# Tuning a minibinder against a gamma carbonic anhydrase family protein

The starting design is a helical minibinder of 83 residues that rests against a bacterial gamma carbonic anhydrase family protein. All structures and binding effects described here are computed, not measured.

Target sequence: MILKYRNKTPVIDDTSLVVENATLIGEVYVGQYSSIWFSAVLRADLDYISIGNHTSVQDGTVIHVAENLPTKVGNYVTIGHGAILHGCIVKDNALIGSGANILDEVVIGENSIIAAGTVVTPKTVIPANSMVMGIPGKVVREITQEERFLLREHAAAYVELMKNYKLGG

Starting binder: GLLRRLVRLMREIAAAEDPEERRELLEEYEEVYREAVRAYREKRKEMEAKRRAGKGDPEAEAELATGEELMSHALDLARRAAR

Here is the predicted structure of the unmutated complex.
């Protein structure tokens, strides 16, 4: 469901997938080969939301913003099921694990993994290539070479999956 | 370990020009992948038992779930690369 708010309508690249029961409201940008999955809610009513290219926003994820605090998600990012992103920046090739919460003024550095269920508290800046776990989220190590390879492969797998959905399977 | 082997095999599948070689590499990939899935299942059983005994390790559980997430579509991608 695509909804206008204050004369701003989501701008969705023709190559991307937004499933019918996903809800996008207001100033939302969705880039090339990205996908917004079932029951996701992207509500850009206080500032904008941008989703880059080759990025998946998976089932039940909620993205919101604050006044003068947009949510920006880069390219080749995986946003796992039921995540919450609120007024944050997620840089390229990151994985936000299922059920993780990324709060205001957080920056997730590129190639970083936020483990499932993690809560990254406001104003936390996570360096590139970090594995983050816990409540509150802490860097516990650097990601491995294998994990870095798998991050990009996982994003690629979702691009293939969304193409299948667009073509009817 | 198993993840390192899977990454190596995936790179070999992507680089192979001979379809028969790709098929043989995919068969090896599938074997290693099944072994990885079994290892994840055994680890999950161990963690569930520890949690029931009051000895849970939430960070270890989160790391396991993350690995499962990363691997969830890996076999499908390898099959496409081997076509």
């Amino acid at each position: 469901m695509i909804l206008k708010y204050r004369n701003k309508t989501p701008v969705i690249d023709d190559t991307s997938l937004v499933v019918e029961n996903a809800t996008l409201i207001g100033e939302v940008y969705v880039g090339q080969y990205s996908s917004i999955w079932f029951s996701a809610v992207l509500r850009a009513d206080l500032d904008y939301i941008s989703i880059g290219n080759h990025t998946s926003v998976q089932d039940g994820t909620v993205i919101h913003v604050a006044e003068n605090l947009p949510t920006k998600v880069g390219n080749y990012v995986t946003i796992g099921h039921g995540a919450i992103l609120h007024g944050c920046i997620v840089k390229d090739n990151a994985l936000i694990g299922s059920g993780a919460n990324i709060l205001d003024e957080v920056v997730i550095g590129e190639n970083s993994i936020i483990a499932a269920g993690t809560v990254v508290t406001p104003k936390t800046v996570i360096p590139a290539n970090s594995m983050v776990m816990g409540i509150p989220g802490k860097v516990v190590r650097e990601i491995t070479q294998e994990e870095r390879f798998l991050l990009r492969e996982h994003a690629a797998a979702y691009v293939e999956l969304m193409k299948n959905y667009k073509l009817g399977g | 370990g198993l993840l390192r082997r899977l990454v190596r095999l995936m790179r070999e599948i992507a680089a192979a020009e001979d379809p028969e070689e790709r098929r043989e590499l995919l068969e090896e990939y599938e074997e290693v992948y099944r072994e990885a899935v079994r290892a994840y299942r055994e680890k999950r059983k161990e963690m569930e038992a520890k949690r029931r005994a009051g000895k849970g390790d939430p960070e270890a559980e989160a790391e396991l779930a993350t690995g499962e997430e990363l691997m969830s579509h890996a076999l499908d991608l390898a099959r496409r690369a081997a076509r």

Binder helix 1 lies against E146, F149 and L150 of a target helix. Helix 3 reaches the target's M133 and R141 and sets L70 among L95, L150 and L151, while helix 4 meets E153 and E160. Residues numbered above 83 always belong to the target, and all others named here to the binder. Each round mutates the best design so far, called the parent sequence.

## Round 1: positions 3 and 63

The mutations are L to Q at position 3 and E to P at position 63. L3 touches target L150, while E63 contacts M133 and forms a salt bridge with R141. The variant ranks far lower, and no reliable bound structure emerges. Proline may disrupt helix 3, and glutamine may suit L150 poorly, but their effects cannot be separated.

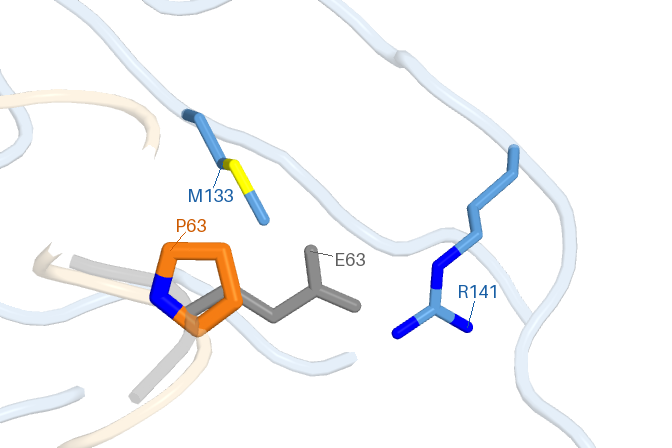
E to P at position 63, overlaid on the parent's pose near M133 and R141, with the old side chain gray, the new one orange and target residues blue. Throughout, dashed lines are the polar contacts of just the one model drawn; only those that persist from model to model count as bonds in the text.

## Round 2: position 77

L77 rests against target E153 and is mutated from L to H. Predicted binding is stronger, and H77 joins the parent sequence. Histidine hydrogen-bonds to E153 and E160 and also touches A156 and A157. A polar ring probably suits the space between two carboxylates better than leucine does.

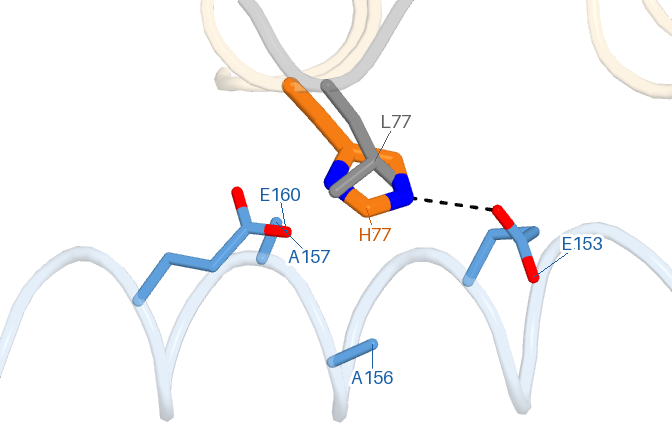
L to H at position 77, with target E153, A156, A157 and E160.

## Round 3: position 10

Next comes M to K at position 10, where methionine leans on target F149. The ranking is essentially unchanged, so M10 stays. Lysine keeps the F149 contact and adds a salt bridge with E153. The cost of stripping water from the charges may offset their attraction.

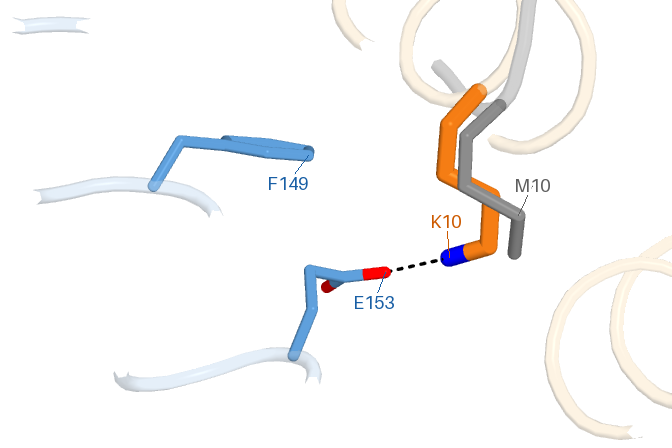
M to K at position 10, with target F149 and E153.

## Round 4: position 77

H to D at position 77 replaces the residue linking target E153 and E160. This is predicted to destabilize the complex severely. Aspartate touches only A157, and both hydrogen bonds disappear. Its negative charge is probably repelled by the two glutamates.

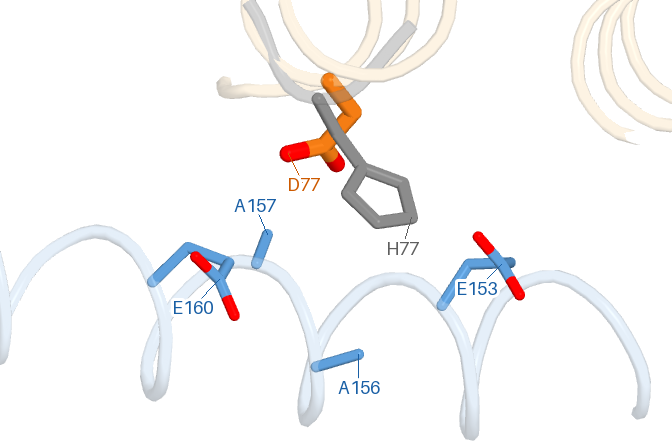
H to D at position 77, with target E153, A156, A157 and E160.

## Round 5: positions 7 and 10

V to M at position 7 accompanies M to F at position 10. V7 contacts target E146, F149 and L150, and M10 contacts F149. The pair ranks lower. F10 reaches E153 as well as F149, but M7 retains only F149, from which R11 pulls away. Either larger side chain could spoil the fit of helix 1.

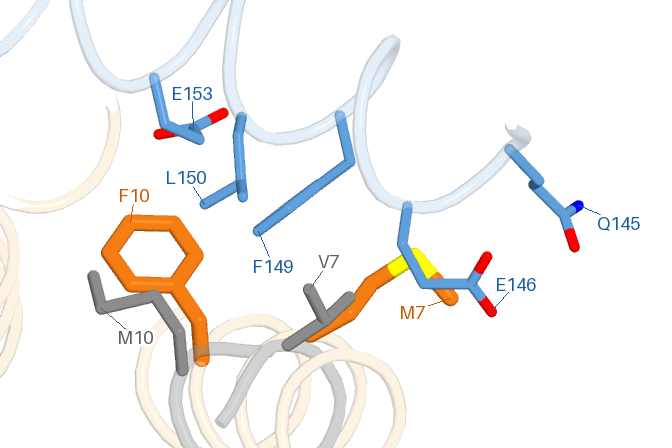
V to M at position 7 and M to F at position 10, with target Q145, E146, F149, L150 and E153.

## Round 6: positions 62 and 69

This round combines A to I at position 62 with E to L at position 69. A62 grazes target A115 and A116, while E69 hydrogen-bonds to S98 and H154. Predicted binding is much weaker. I62 meets M133 and L69 meets L95, but the hydrogen bonds at position 69 vanish, as do those from T66 and L70. Lost polar contacts or added bulk could be responsible.

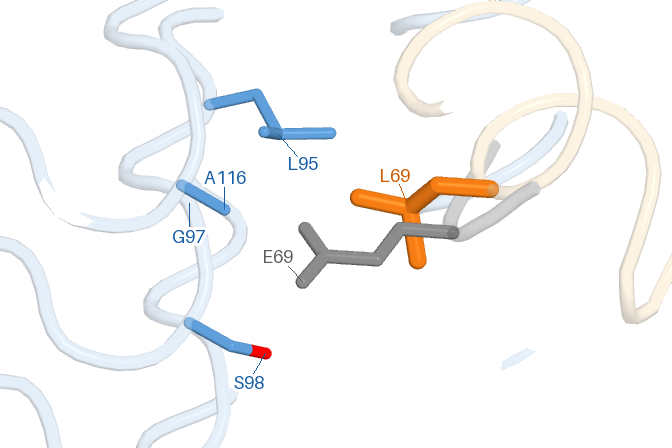
E to L at position 69, with target L95, G97, S98 and A116.

## Round 7: positions 7 and 59

The mutations are V to I at position 7, which touches target E146, F149 and L150, and E to W at position 59, which touches M133. Together they are predicted to weaken binding. W59 gains V140, but I7 loses L150, as M7 did. Valine may fit best here, although neither replacement is tested alone.

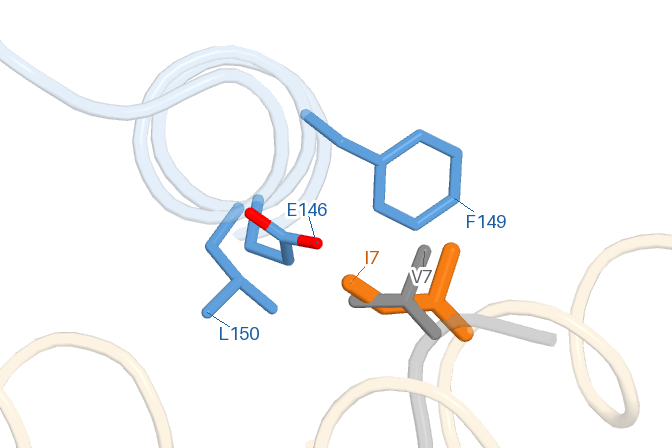
V to I at position 7, with target E146, F149 and L150.

## Round 8: position 10

M to Y at position 10 changes a contact with target F149. The variant ranks lower than the parent sequence. Tyrosine keeps F149 and hydrogen-bonds to E153, so the contacts do not explain the decline. A rigid ring may be harder to accommodate than a flexible chain.

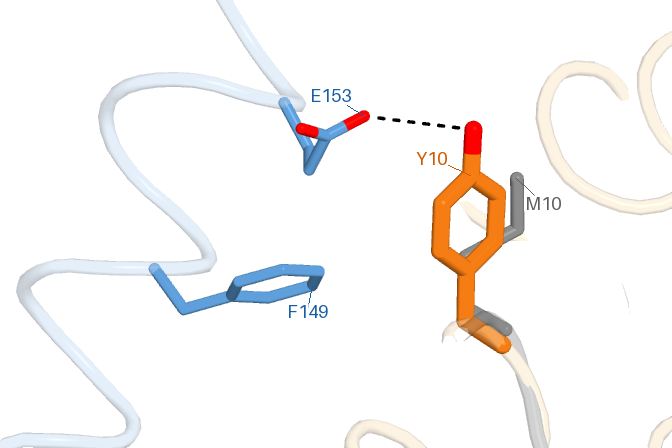
M to Y at position 10, with target F149 and E153.

## Round 9: positions 10 and 11

M to L at position 10 is paired with R to E at position 11, and both original residues lie against target F149. The pair is predicted to destabilize the complex. Both replacements still touch F149, though T66 loses its hydrogen bond to A116. Reversing a charge near this acidic target helix may be unfavorable, but leucine could also contribute.

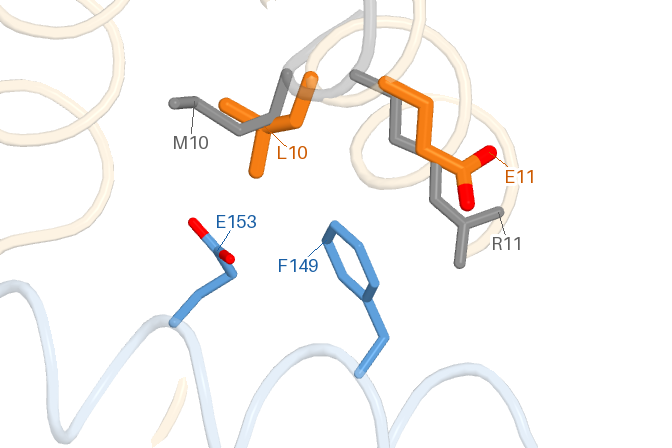
M to L at position 10 and R to E at position 11, with target F149 and E153.

## Round 10: positions 4 and 66

R to Y at position 4 comes with T to L at position 66. R4 forms a salt bridge with target E146, and T66 hydrogen-bonds to the A116 backbone. The variant ranks far lower. Y4 finds no lasting partner, L66 meets I113, and the binder shifts, taking V7 and M71 off L150. The lost charge pair and the bulkier leucine are both plausible causes.

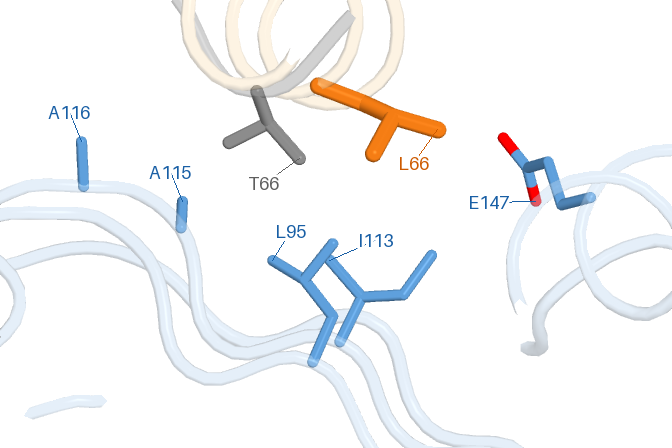
T to L at position 66, with target L95, I113, A115, A116 and E147.

## Round 11: position 71

M71 sits against target L150 and is mutated from M to L. The change is predicted to stabilize the complex and is carried forward. L71 keeps L150, L3 gains E146 and L150, and A62 reaches M133. Less flexible than methionine, leucine may seat the helices better. Hydrogen bonds from T66 to A116 and from E69 to S98 are lost, so these appear dispensable.

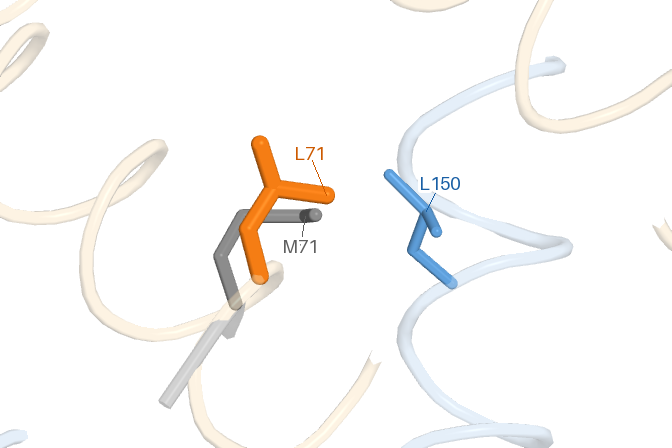
M to L at position 71, with target L150.

## Round 12: position 63

E to R at position 63 alters a residue that touches target M133 and pairs with R141, but also lies near the like-charged E147. Predicted binding is far weaker. Arginine keeps M133, but the salt bridge disappears and the binder moves. Pairing with R141 apparently matters more than relieving repulsion from E147.

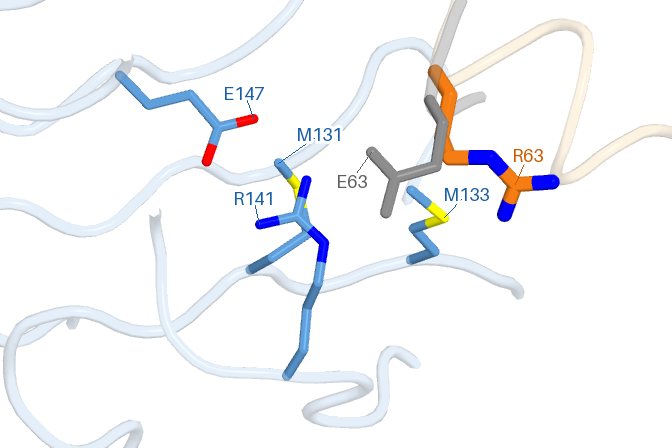
E to R at position 63, with target M131, M133, R141 and E147.

## Round 13: positions 10 and 67

M to K at position 10 returns, now with G to A at position 67. M10 touches target F149, and G67 has no persistent target contact. The pair is predicted to strengthen binding, and both mutations enter the parent sequence. K10 again pairs with E153, and L70 gains L95. A67 makes no lasting target contact but may steady helix 3. Lysine alone was neutral in an earlier parent, yet alanine is never tested alone, so the credit remains uncertain.

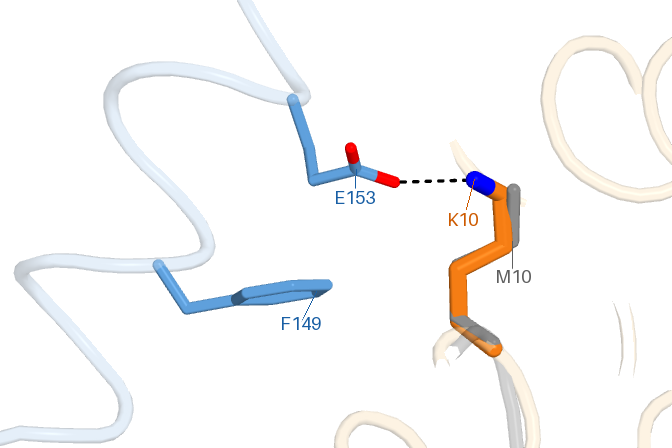
M to K at position 10, with target F149 and E153.

## Round 14: position 10

K to N at position 10 replaces a residue that touches target F149 and pairs with E153. The variant ranks lower. Asparagine keeps only F149, and R4 loses E146, although H73 and R80 gain hydrogen bonds to Y158 and N164. Since methionine also serves here, the shorter reach may matter as much as the missing charge.

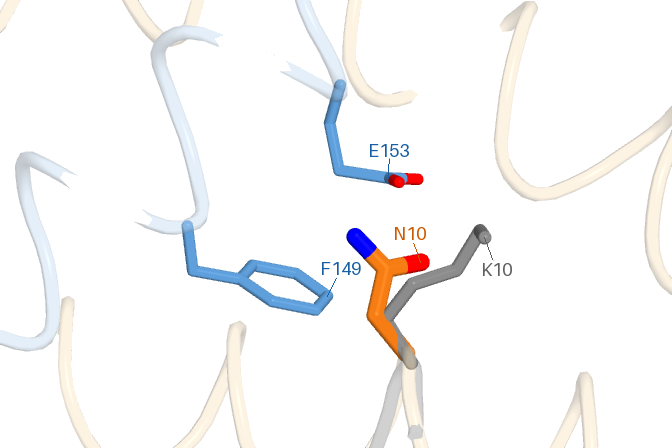
K to N at position 10, with target F149 and E153.

## Round 15: position 66

T66, which now rests on target I113, is mutated from T to E. This is predicted to weaken binding. Glutamate keeps I113, adds A115 and hydrogen-bonds to the A116 backbone, while L70 loses L95. A larger, charged residue may fit this mostly nonpolar patch poorly despite its extra contacts.

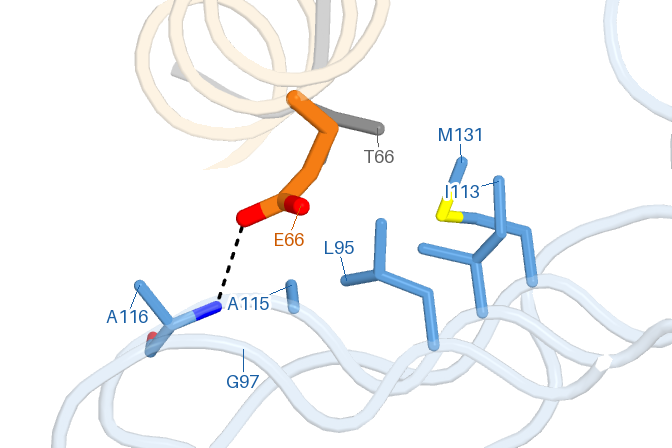
T to E at position 66, with target L95, G97, I113, A115, A116 and M131.

## Round 16: positions 10 and 77

K to L at position 10 is combined with H to N at position 77. K10 touches target F149 and pairs with E153, while H77 links E153 and E160. The variant ranks far lower. L10 keeps its neighbors without the salt bridge, and N77 makes only a hydrogen bond to the E153 backbone. Both mutations give up interactions with acidic side chains, which likely explains the drop.

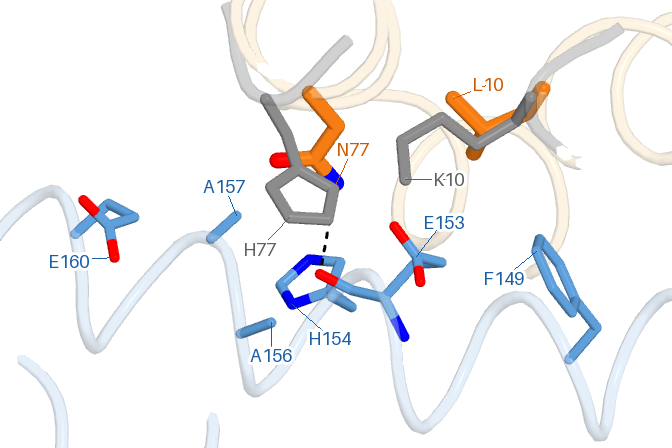
K to L at position 10 and H to N at position 77, with target F149, E153, H154, A156, A157 and E160.

## What the target wants from a binder

The best design comes from round 13 and carries K10, A67, L71 and H77. It ranks far higher than the start, and its interface is predicted with confidence.

Final binder: GLLRRLVRLKREIAAAEDPEERRELLEEYEEVYREAVRAYREKRKEMEAKRRAGKGDPEAEAELATAEELLSHALDHARRAAR

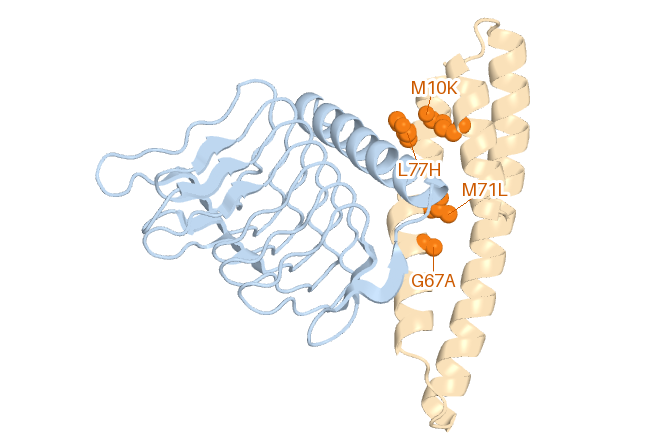
The final complex, with the target pale blue, the binder pale orange and side chains that differ from the start as orange spheres.

The predictions favor a nonpolar center, with binder L3, V7, L70 and L71 gathered around target L150, and a long, flexible residue at position 10 against F149. Around this center they favor complementary polar groups: histidine at position 77 between E153 and E160, and glutamate at position 63 facing R141. R4 near E146, E69 near H154 and R80 paired with E160 fit this pattern, though none is tested alone. Helix 3 does well with compact threonine at position 66 and, less certainly, alanine at position 67.

The predictions disfavor an acid at position 77, a positive charge at position 63, an aromatic ring or short polar residue at position 10, and larger residues at position 66 and possibly position 7. An extra contact helps only when the side chain also appears to suit the space and charge around it.